Biochemist: The target is a ricin B lectin domain-containing protein from Orbiliaceae, possibly just one domain of it.

Its sequence is: MPESGNTYKIVNHKNGTALDLSGSDGVSVTGWDSHDGDNQKWTLNEEDGLWVIINVATGKFLAPEGGDEGNSVVGGEEPFQWDIRNEGDDEGLWRIFVPHSHLNLDLDSQGEDDIPAGARVQLWGQWAGDNQVWRLEDA

The starting minibinder, 81 residues long, is: VDYSEFPEDFSPEEREEALEDLREILEKIRENLEKIRAGEEIFSEYTSDDPYLERIYAAAKTEEKAERAEDKLEEMIEELQ

Predicted structure:
């Protein structure tokens, strides 16, 4: 499990891009080329077994725009509690779910095998795709 | 069919069933997308024994959402083929 109060880079297992809160609009969340900017750093705080994910650069919260498949995940003004689960038997791989739901963080492939930098992050129902699997790297 | 399992764990029968179901919902979403782009009323009728597929269809009621669903379903079909 991640440690409460620690700061991480959240890296997509399929393409190696980091969860990035756009410095341009302060709202858009994408998978972007990894760098050392604070907008790619997220503090994880545990609350009763769930996790609030906070952008270091802005203090905005990782949050969905809506509760359905295909809704974007963005930097929001209100905290949102995520359910972080280990992916299978691999202690270094994670999925990030809406609590009590099949919906998890999904790097939008747009139907393509090679996901380019700048792909939006969305909610999608869990399936076997590695674009829904994330690594947490100490930052 | 349990979509959360790796494709290599599907029996040939499970994989073919999943592909048939995914192709069917994809066709329905494409039909609705055409209607949305034309400013026409979309079909609201889709039922499946699989709640996973029903949720996908129910969410895909705008042009943007239907395009996202189309892209995702194409990815899932490609992975299973």

What is the site like?

Structural biologist: Target strands supply Asp106, Arg120 and Trp124, while loops add Trp127, several glycines and acidic residues. The binder meets this surface mainly with helices 2 and 3. All structures and binding effects here are computed, and would need confirming by experiment. Each mutant is compared with the parent, the best design so far.

Biochemist: True or false: I56L changes binding very little.

Structural biologist: False; predicted binding deteriorates. Binder Ile56, in helix 2, rests against target Trp124. Leucine is just as hydrophobic but branches differently, so shape may matter, although the mutant cannot be placed reliably on the target.

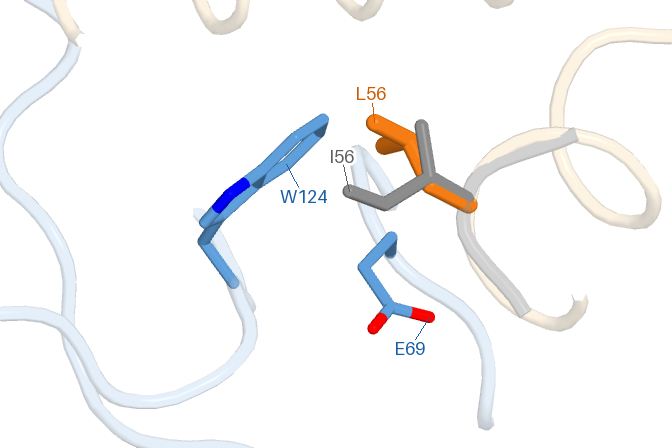
I56L overlaid on the parent's pose, with the old side chain gray, the new one orange, and target Glu69 and Trp124 blue. Dashes in these pictures mark polar contacts in a single prediction; the description keeps to bonds found in a majority of the models.

Biochemist: How does R68E affect the thermodynamic favourability of binding?

Structural biologist: It is predicted to go down. Binder Arg68, in helix 3, hydrogen-bonds to the target's Gly70 backbone and lies against Gly70 and Arg120. Glutamate would remove the like-charge pairing with Arg120, but may be too short to keep these contacts. Its own position is uncertain.

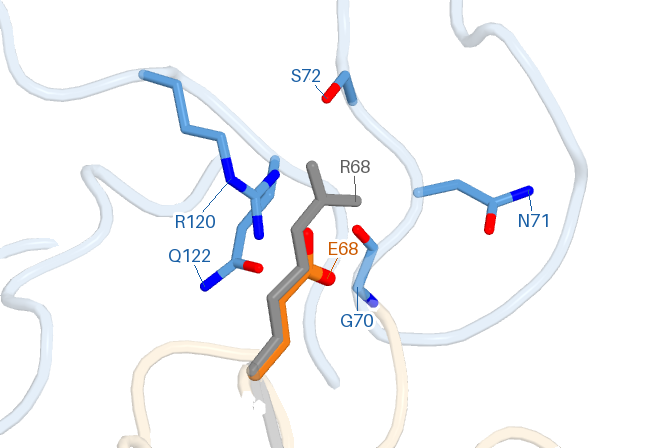
R68E overlaid on the parent's pose, with target Gly70 and Arg120.

Biochemist: Is binding enhanced by E75H?

Structural biologist: No, diminished in the prediction. Binder Glu75, in helix 3, hydrogen-bonds to target Ser109 and leans on Trp127. A histidine ring may struggle to do both, though there is no dependable model of this complex.

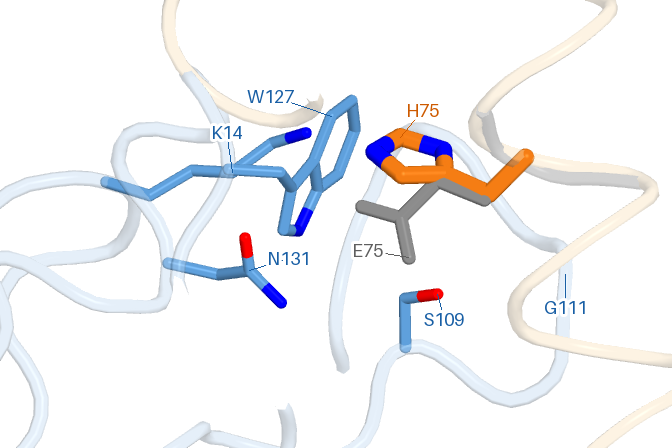
E75H overlaid on the parent's pose, with target Ser109 and Trp127.

Biochemist: True or false: D71E makes little difference.

Structural biologist: False; computed binding weakens. Binder Asp71, in helix 3, sits against target Gln110. Glutamate keeps the charge, which points to its extra length as the problem, but its contacts remain unresolved.

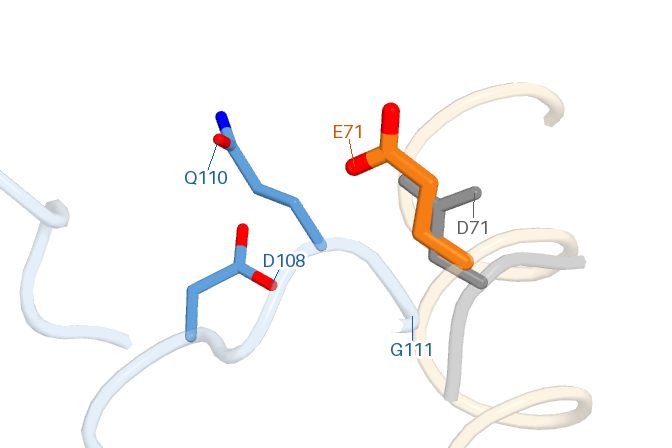
D71E with target Asp108, Gln110 and Gly111.

Biochemist: What does Y52P do to the favourability of binding?

Structural biologist: The estimate goes down. Binder Tyr52, in helix 2, hydrogen-bonds to target Trp124 and the Gly125 backbone, and lies against that glycine. Proline lacks both the aromatic ring and the hydroxyl, and could distort the helix. No trustworthy bound arrangement emerges for it.

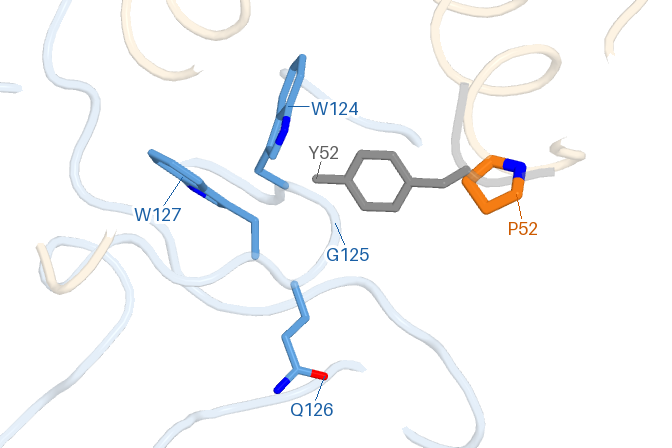
Y52P overlaid on the parent's pose, with target Trp124 and Gly125.

Biochemist: Does E78R enhance binding?

Structural biologist: Yes, predicted binding is greatly enhanced. Binder Glu78, in helix 3, has no lasting contact with the target. Arginine lies along target Asp113, forms a salt bridge with it and hydrogen-bonds to the Gly111 backbone. A long, positive side chain appears to suit this acidic loop, even though binder Asp71 now sits near the like charge of target Asp108. This mutant becomes the parent.

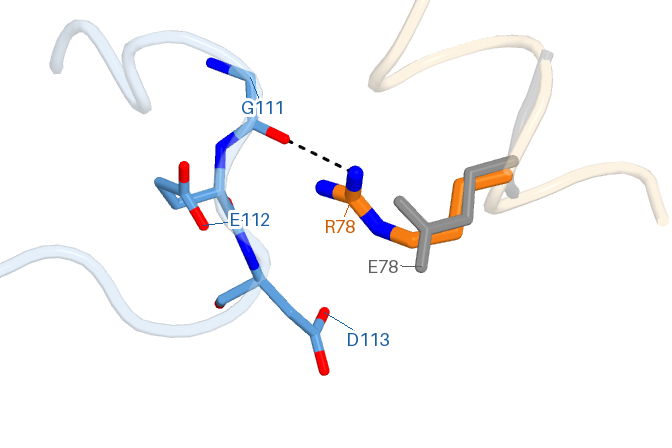
E78R with target Gly111, Glu112 and Asp113.

Biochemist: True or false: against this new parent, Y52Q changes little.

Structural biologist: False; modelled binding deteriorates sharply. The tyrosine's contacts with target Trp124 and Gly125 give way to a hydrogen bond to the Gln126 backbone, while binder Asp71 gains contact with target Gly111. These apparently cannot substitute for the ring and its hydroxyl.

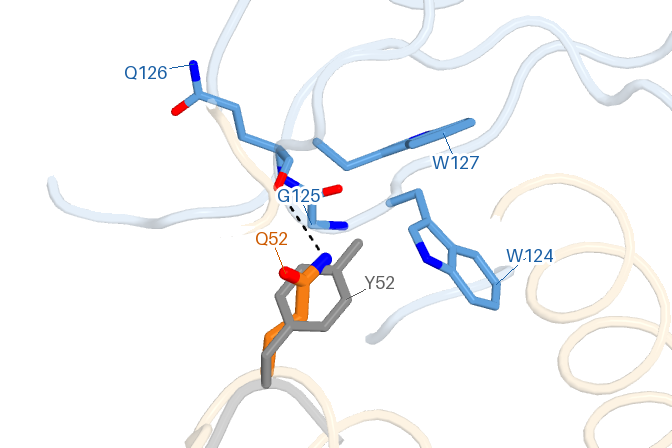
Y52Q with target Trp124, Gly125 and Gln126.

Biochemist: How do K72A and M76R together affect favourability?

Structural biologist: It falls steeply in the prediction. In helix 3, binder Lys72 forms a salt bridge with target Asp106 and lies against Trp124 and Trp127, while binder Met76 also touches Trp127. Alanine removes charge and reach, and arginine adds charge at a nonpolar contact. The mutant's placement is uncertain, and either replacement could be responsible.

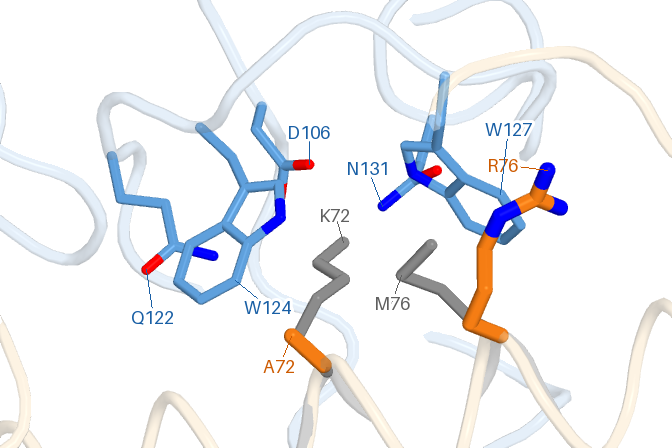
K72A and M76R overlaid on the parent's pose, with target Asp106, Trp124 and Trp127.

Biochemist: Is binding enhanced by K72E?

Structural biologist: No, it is expected to be greatly diminished. The lysine's salt-bridge partner, target Asp106, would now face another negative charge. Repulsion is a reasonable inference, though the new contacts cannot be established.

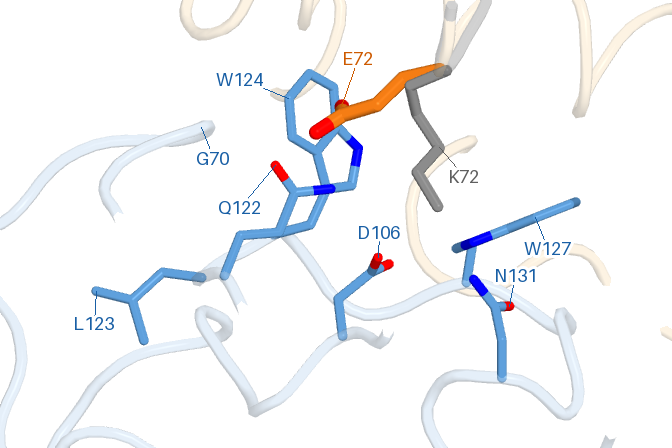
K72E overlaid on the parent's pose, with target Asp106, Trp124 and Trp127.

Biochemist: True or false: A69M leaves binding much the same.

Structural biologist: False; predicted binding is far weaker. Binder Ala69, in helix 3, only grazes target Trp124. There may be no room for methionine, but without a reliable bound structure, crowding remains a guess.

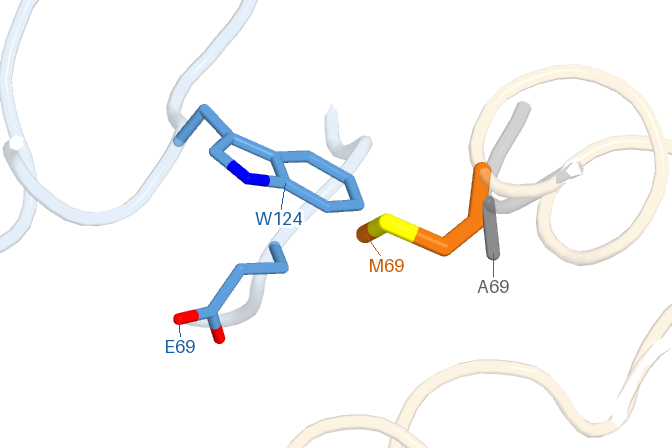
A69M overlaid on the parent's pose, with target Glu69 and Trp124.

Biochemist: What happens to favourability with R68E plus E75R?

Structural biologist: The computed drop is large. In the parent, binder Arg68 contacts target Gly70 and Arg120, and binder Glu75 hydrogen-bonds to target Ser109 and Asn131 beside Trp127. Reversing both charges could disrupt both patches, and the mutant finds no clear placement. R68E alone is unfavourable in the starting design, but the share due to E75R is unknown.

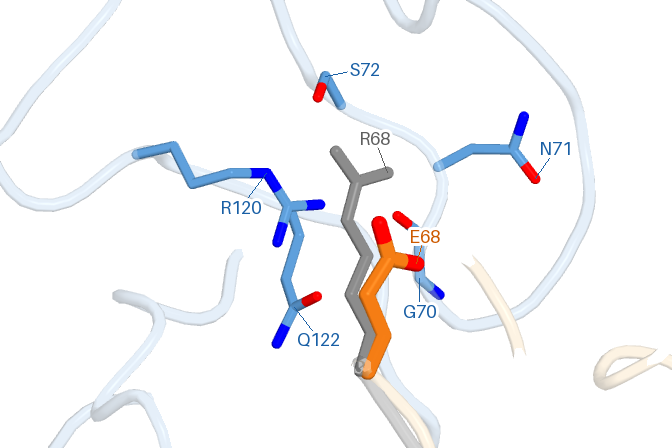
R68E from the double mutant, overlaid on the parent's pose, with target Gly70 and Arg120.

Biochemist: Does F43S enhance binding?

Structural biologist: Yes, according to the prediction. Neither phenylalanine nor serine at this binder loop position keeps a hold on the target, so contacts do not explain the gain. F43S joins E78R in the parent.

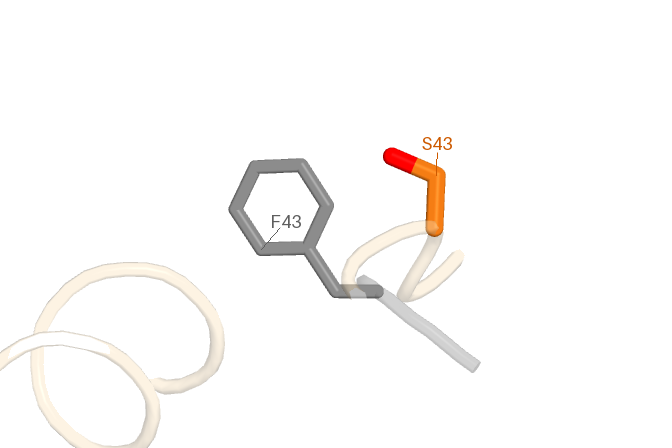
F43S, with no target residue near enough to draw.

Biochemist: True or false: E75M has little effect.

Structural biologist: False; computed binding deteriorates greatly. Methionine might still lean on target Trp127, though its position is unsettled, but it cannot reproduce glutamate's hydrogen bonds to Ser109 and Asn131. Together with the histidine result, this suggests that the carboxylate matters.

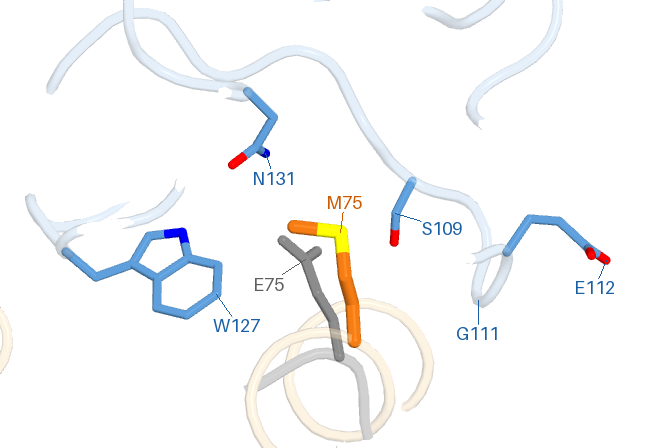
E75M with target Ser109, Trp127 and Asn131.

Biochemist: How is favourability affected by F6R with I25L?

Structural biologist: It is predicted to go up. Binder Phe6, in a loop, rests on target Ala128, which arginine merely brushes. Binder position 25, in helix 1, makes no consistent target contact before or after. The contacts offer no explanation, and neither replacement can be credited alone. Both pass into the parent.

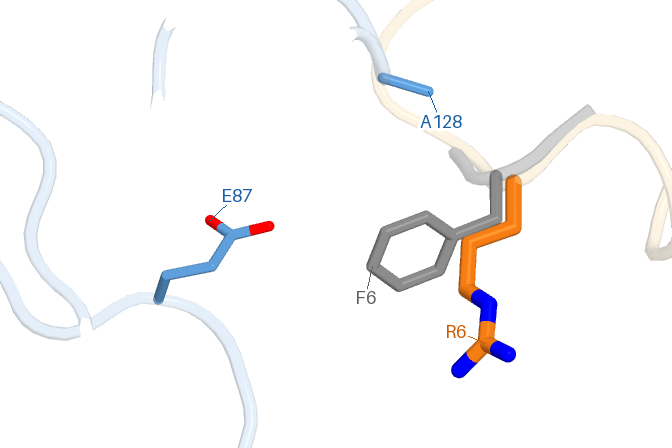
F6R with target Glu87 and Ala128.

Biochemist: Is binding enhanced by Y52E?

Structural biologist: No, greatly diminished in the model. This parent's Tyr52 lies against target Gly125 and hydrogen-bonds to its backbone, whereas glutamate only skims Gln126. Binder Lys72 gains contact with target Trp127, which seems poor compensation for the lost tyrosine.

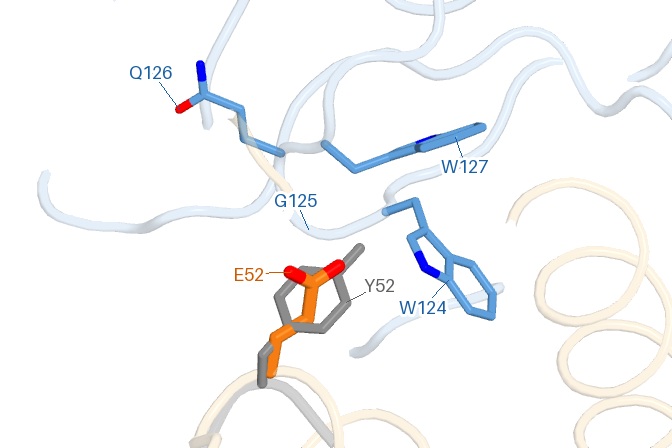
Y52E with target Gly125 and Gln126.

Biochemist: True or false: R68G hardly alters binding.

Structural biologist: False; predicted binding is much weaker. Glycine loses the contacts with target Gly70 and Arg120 and scarcely reaches Trp124. Binder Glu75 also loses its hydrogen bond to target Asn131, although binder Asp71 and Glu79 escape nearby negative charges on the target. As with glutamate here, arginine's reach and backbone bond appear to matter more than relieving repulsion. Glycine may also loosen the helix.

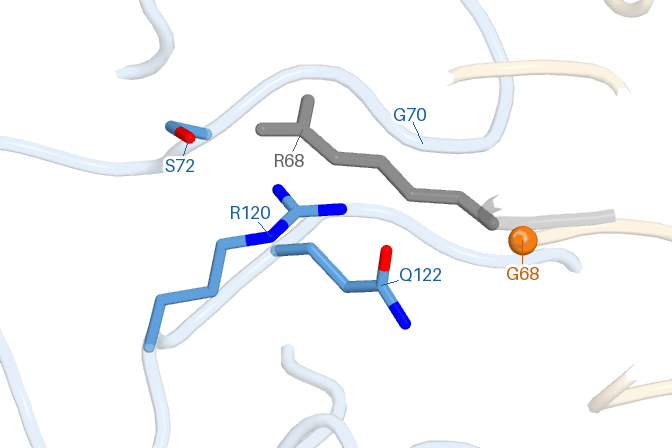
R68G with target Gly70 and Arg120.

Biochemist: How does favourability respond to Y52L with R55N?

Structural biologist: The estimate goes down a long way. Leucine still touches target Gly125 but loses the backbone hydrogen bond. Binder Arg55, in helix 2, forms a salt bridge with target Glu69, which the shorter, neutral asparagine hardly reaches. Either loss could contribute, despite a new hydrogen bond from binder Lys65 to target Asn71 and contact between binder Lys72 and target Trp127.

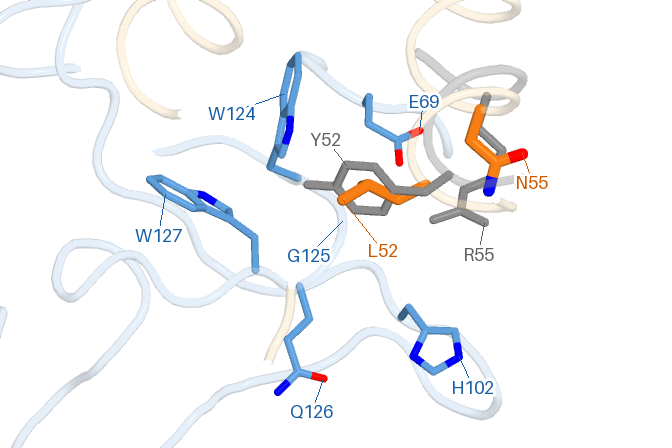
Y52L and R55N with target Glu69, Trp124 and Gly125.

Biochemist: Does Y52L alone enhance binding?

Structural biologist: No, predicted binding is diminished, though less than with the pair. Leucine again meets target Gly125 without a hydrogen bond, while binder Arg55 and Arg78 settle against target Glu69 and Glu112, respectively. The comparison suggests that leucine only partly replaces tyrosine, and that the Arg55 salt bridge makes its own contribution.

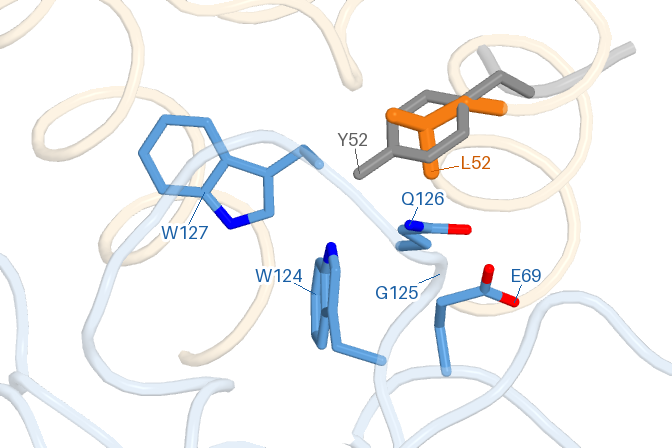
Y52L with target Glu69, Trp124 and Gly125.

Biochemist: True or false: D71Y changes binding very little.

Structural biologist: False; modelled binding deteriorates severely. Tyrosine keeps the aspartate's contact with target Gln110, adds Gly111 and removes the like charge near Asp108. Elsewhere, binder Lys65 loses its hydrogen bond to the target's Glu69 backbone and its contact with Gly70, and binder Glu75 trades its bond to target Asn131 for a salt bridge with Lys14. The bulky ring may shift the wider interface.

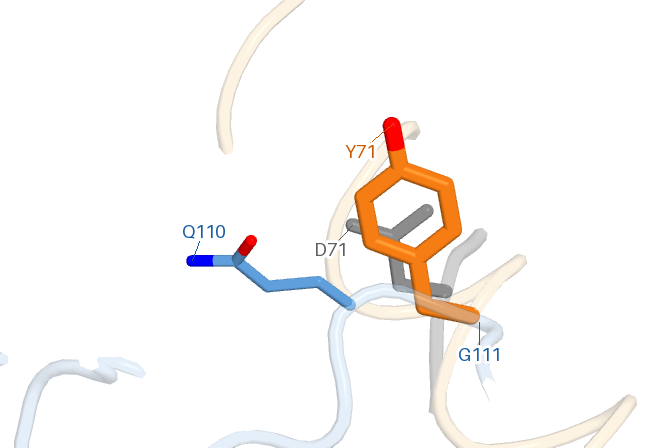
D71Y with target Gln110 and Gly111.

Biochemist: Which design ranks best overall?

Structural biologist: The one carrying F6R, I25L, F43S and E78R. It is predicted to bind far better than the start, with a confidently modelled interface.

Its sequence is: VDYSERPEDFSPEEREEALEDLRELLEKIRENLEKIRAGEEISSEYTSDDPYLERIYAAAKTEEKAERAEDKLEEMIRELQ

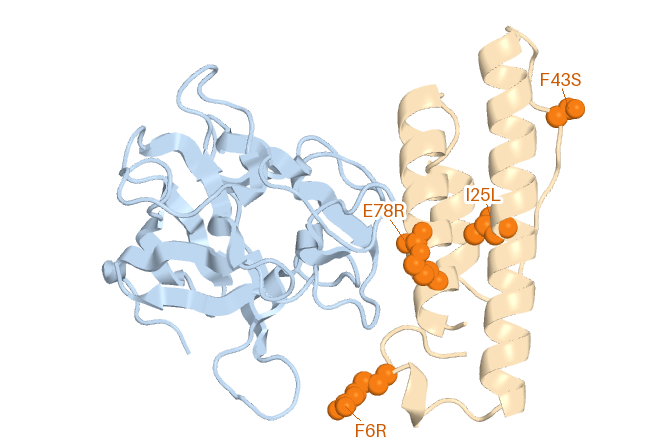
The final complex, with the target pale blue, the binder pale orange, and the F6R, I25L, F43S and E78R side chains as orange spheres.

Biochemist: So what does this target want from a binder?

Structural biologist: The predictions favour long, positive side chains facing its acids: binder Arg78 at target Asp113, Lys72 at Asp106 and probably Arg55 at Glu69. They also favour well-placed hydrogen bonds, from binder Tyr52 and Arg68 to the backbones of target Gly125 and Gly70, and between binder Glu75 and target Ser109 and Asn131. Beside target Trp124, they prefer a beta-branched Ile56 and a small Ala69 on the binder. Binder Met76 covers target Trp127, though its separate contribution is untested. Away from the main contacts, they favour binder Ser43 and the Arg6 and Leu25 pair, for unclear reasons.

On the binder, they argue against negative charge at 68 or 72, larger side chains at 69 or 71, and giving up Tyr52 or Glu75. A nearby like charge is not reason enough to replace a residue whose shape or hydrogen bonding already suits the site.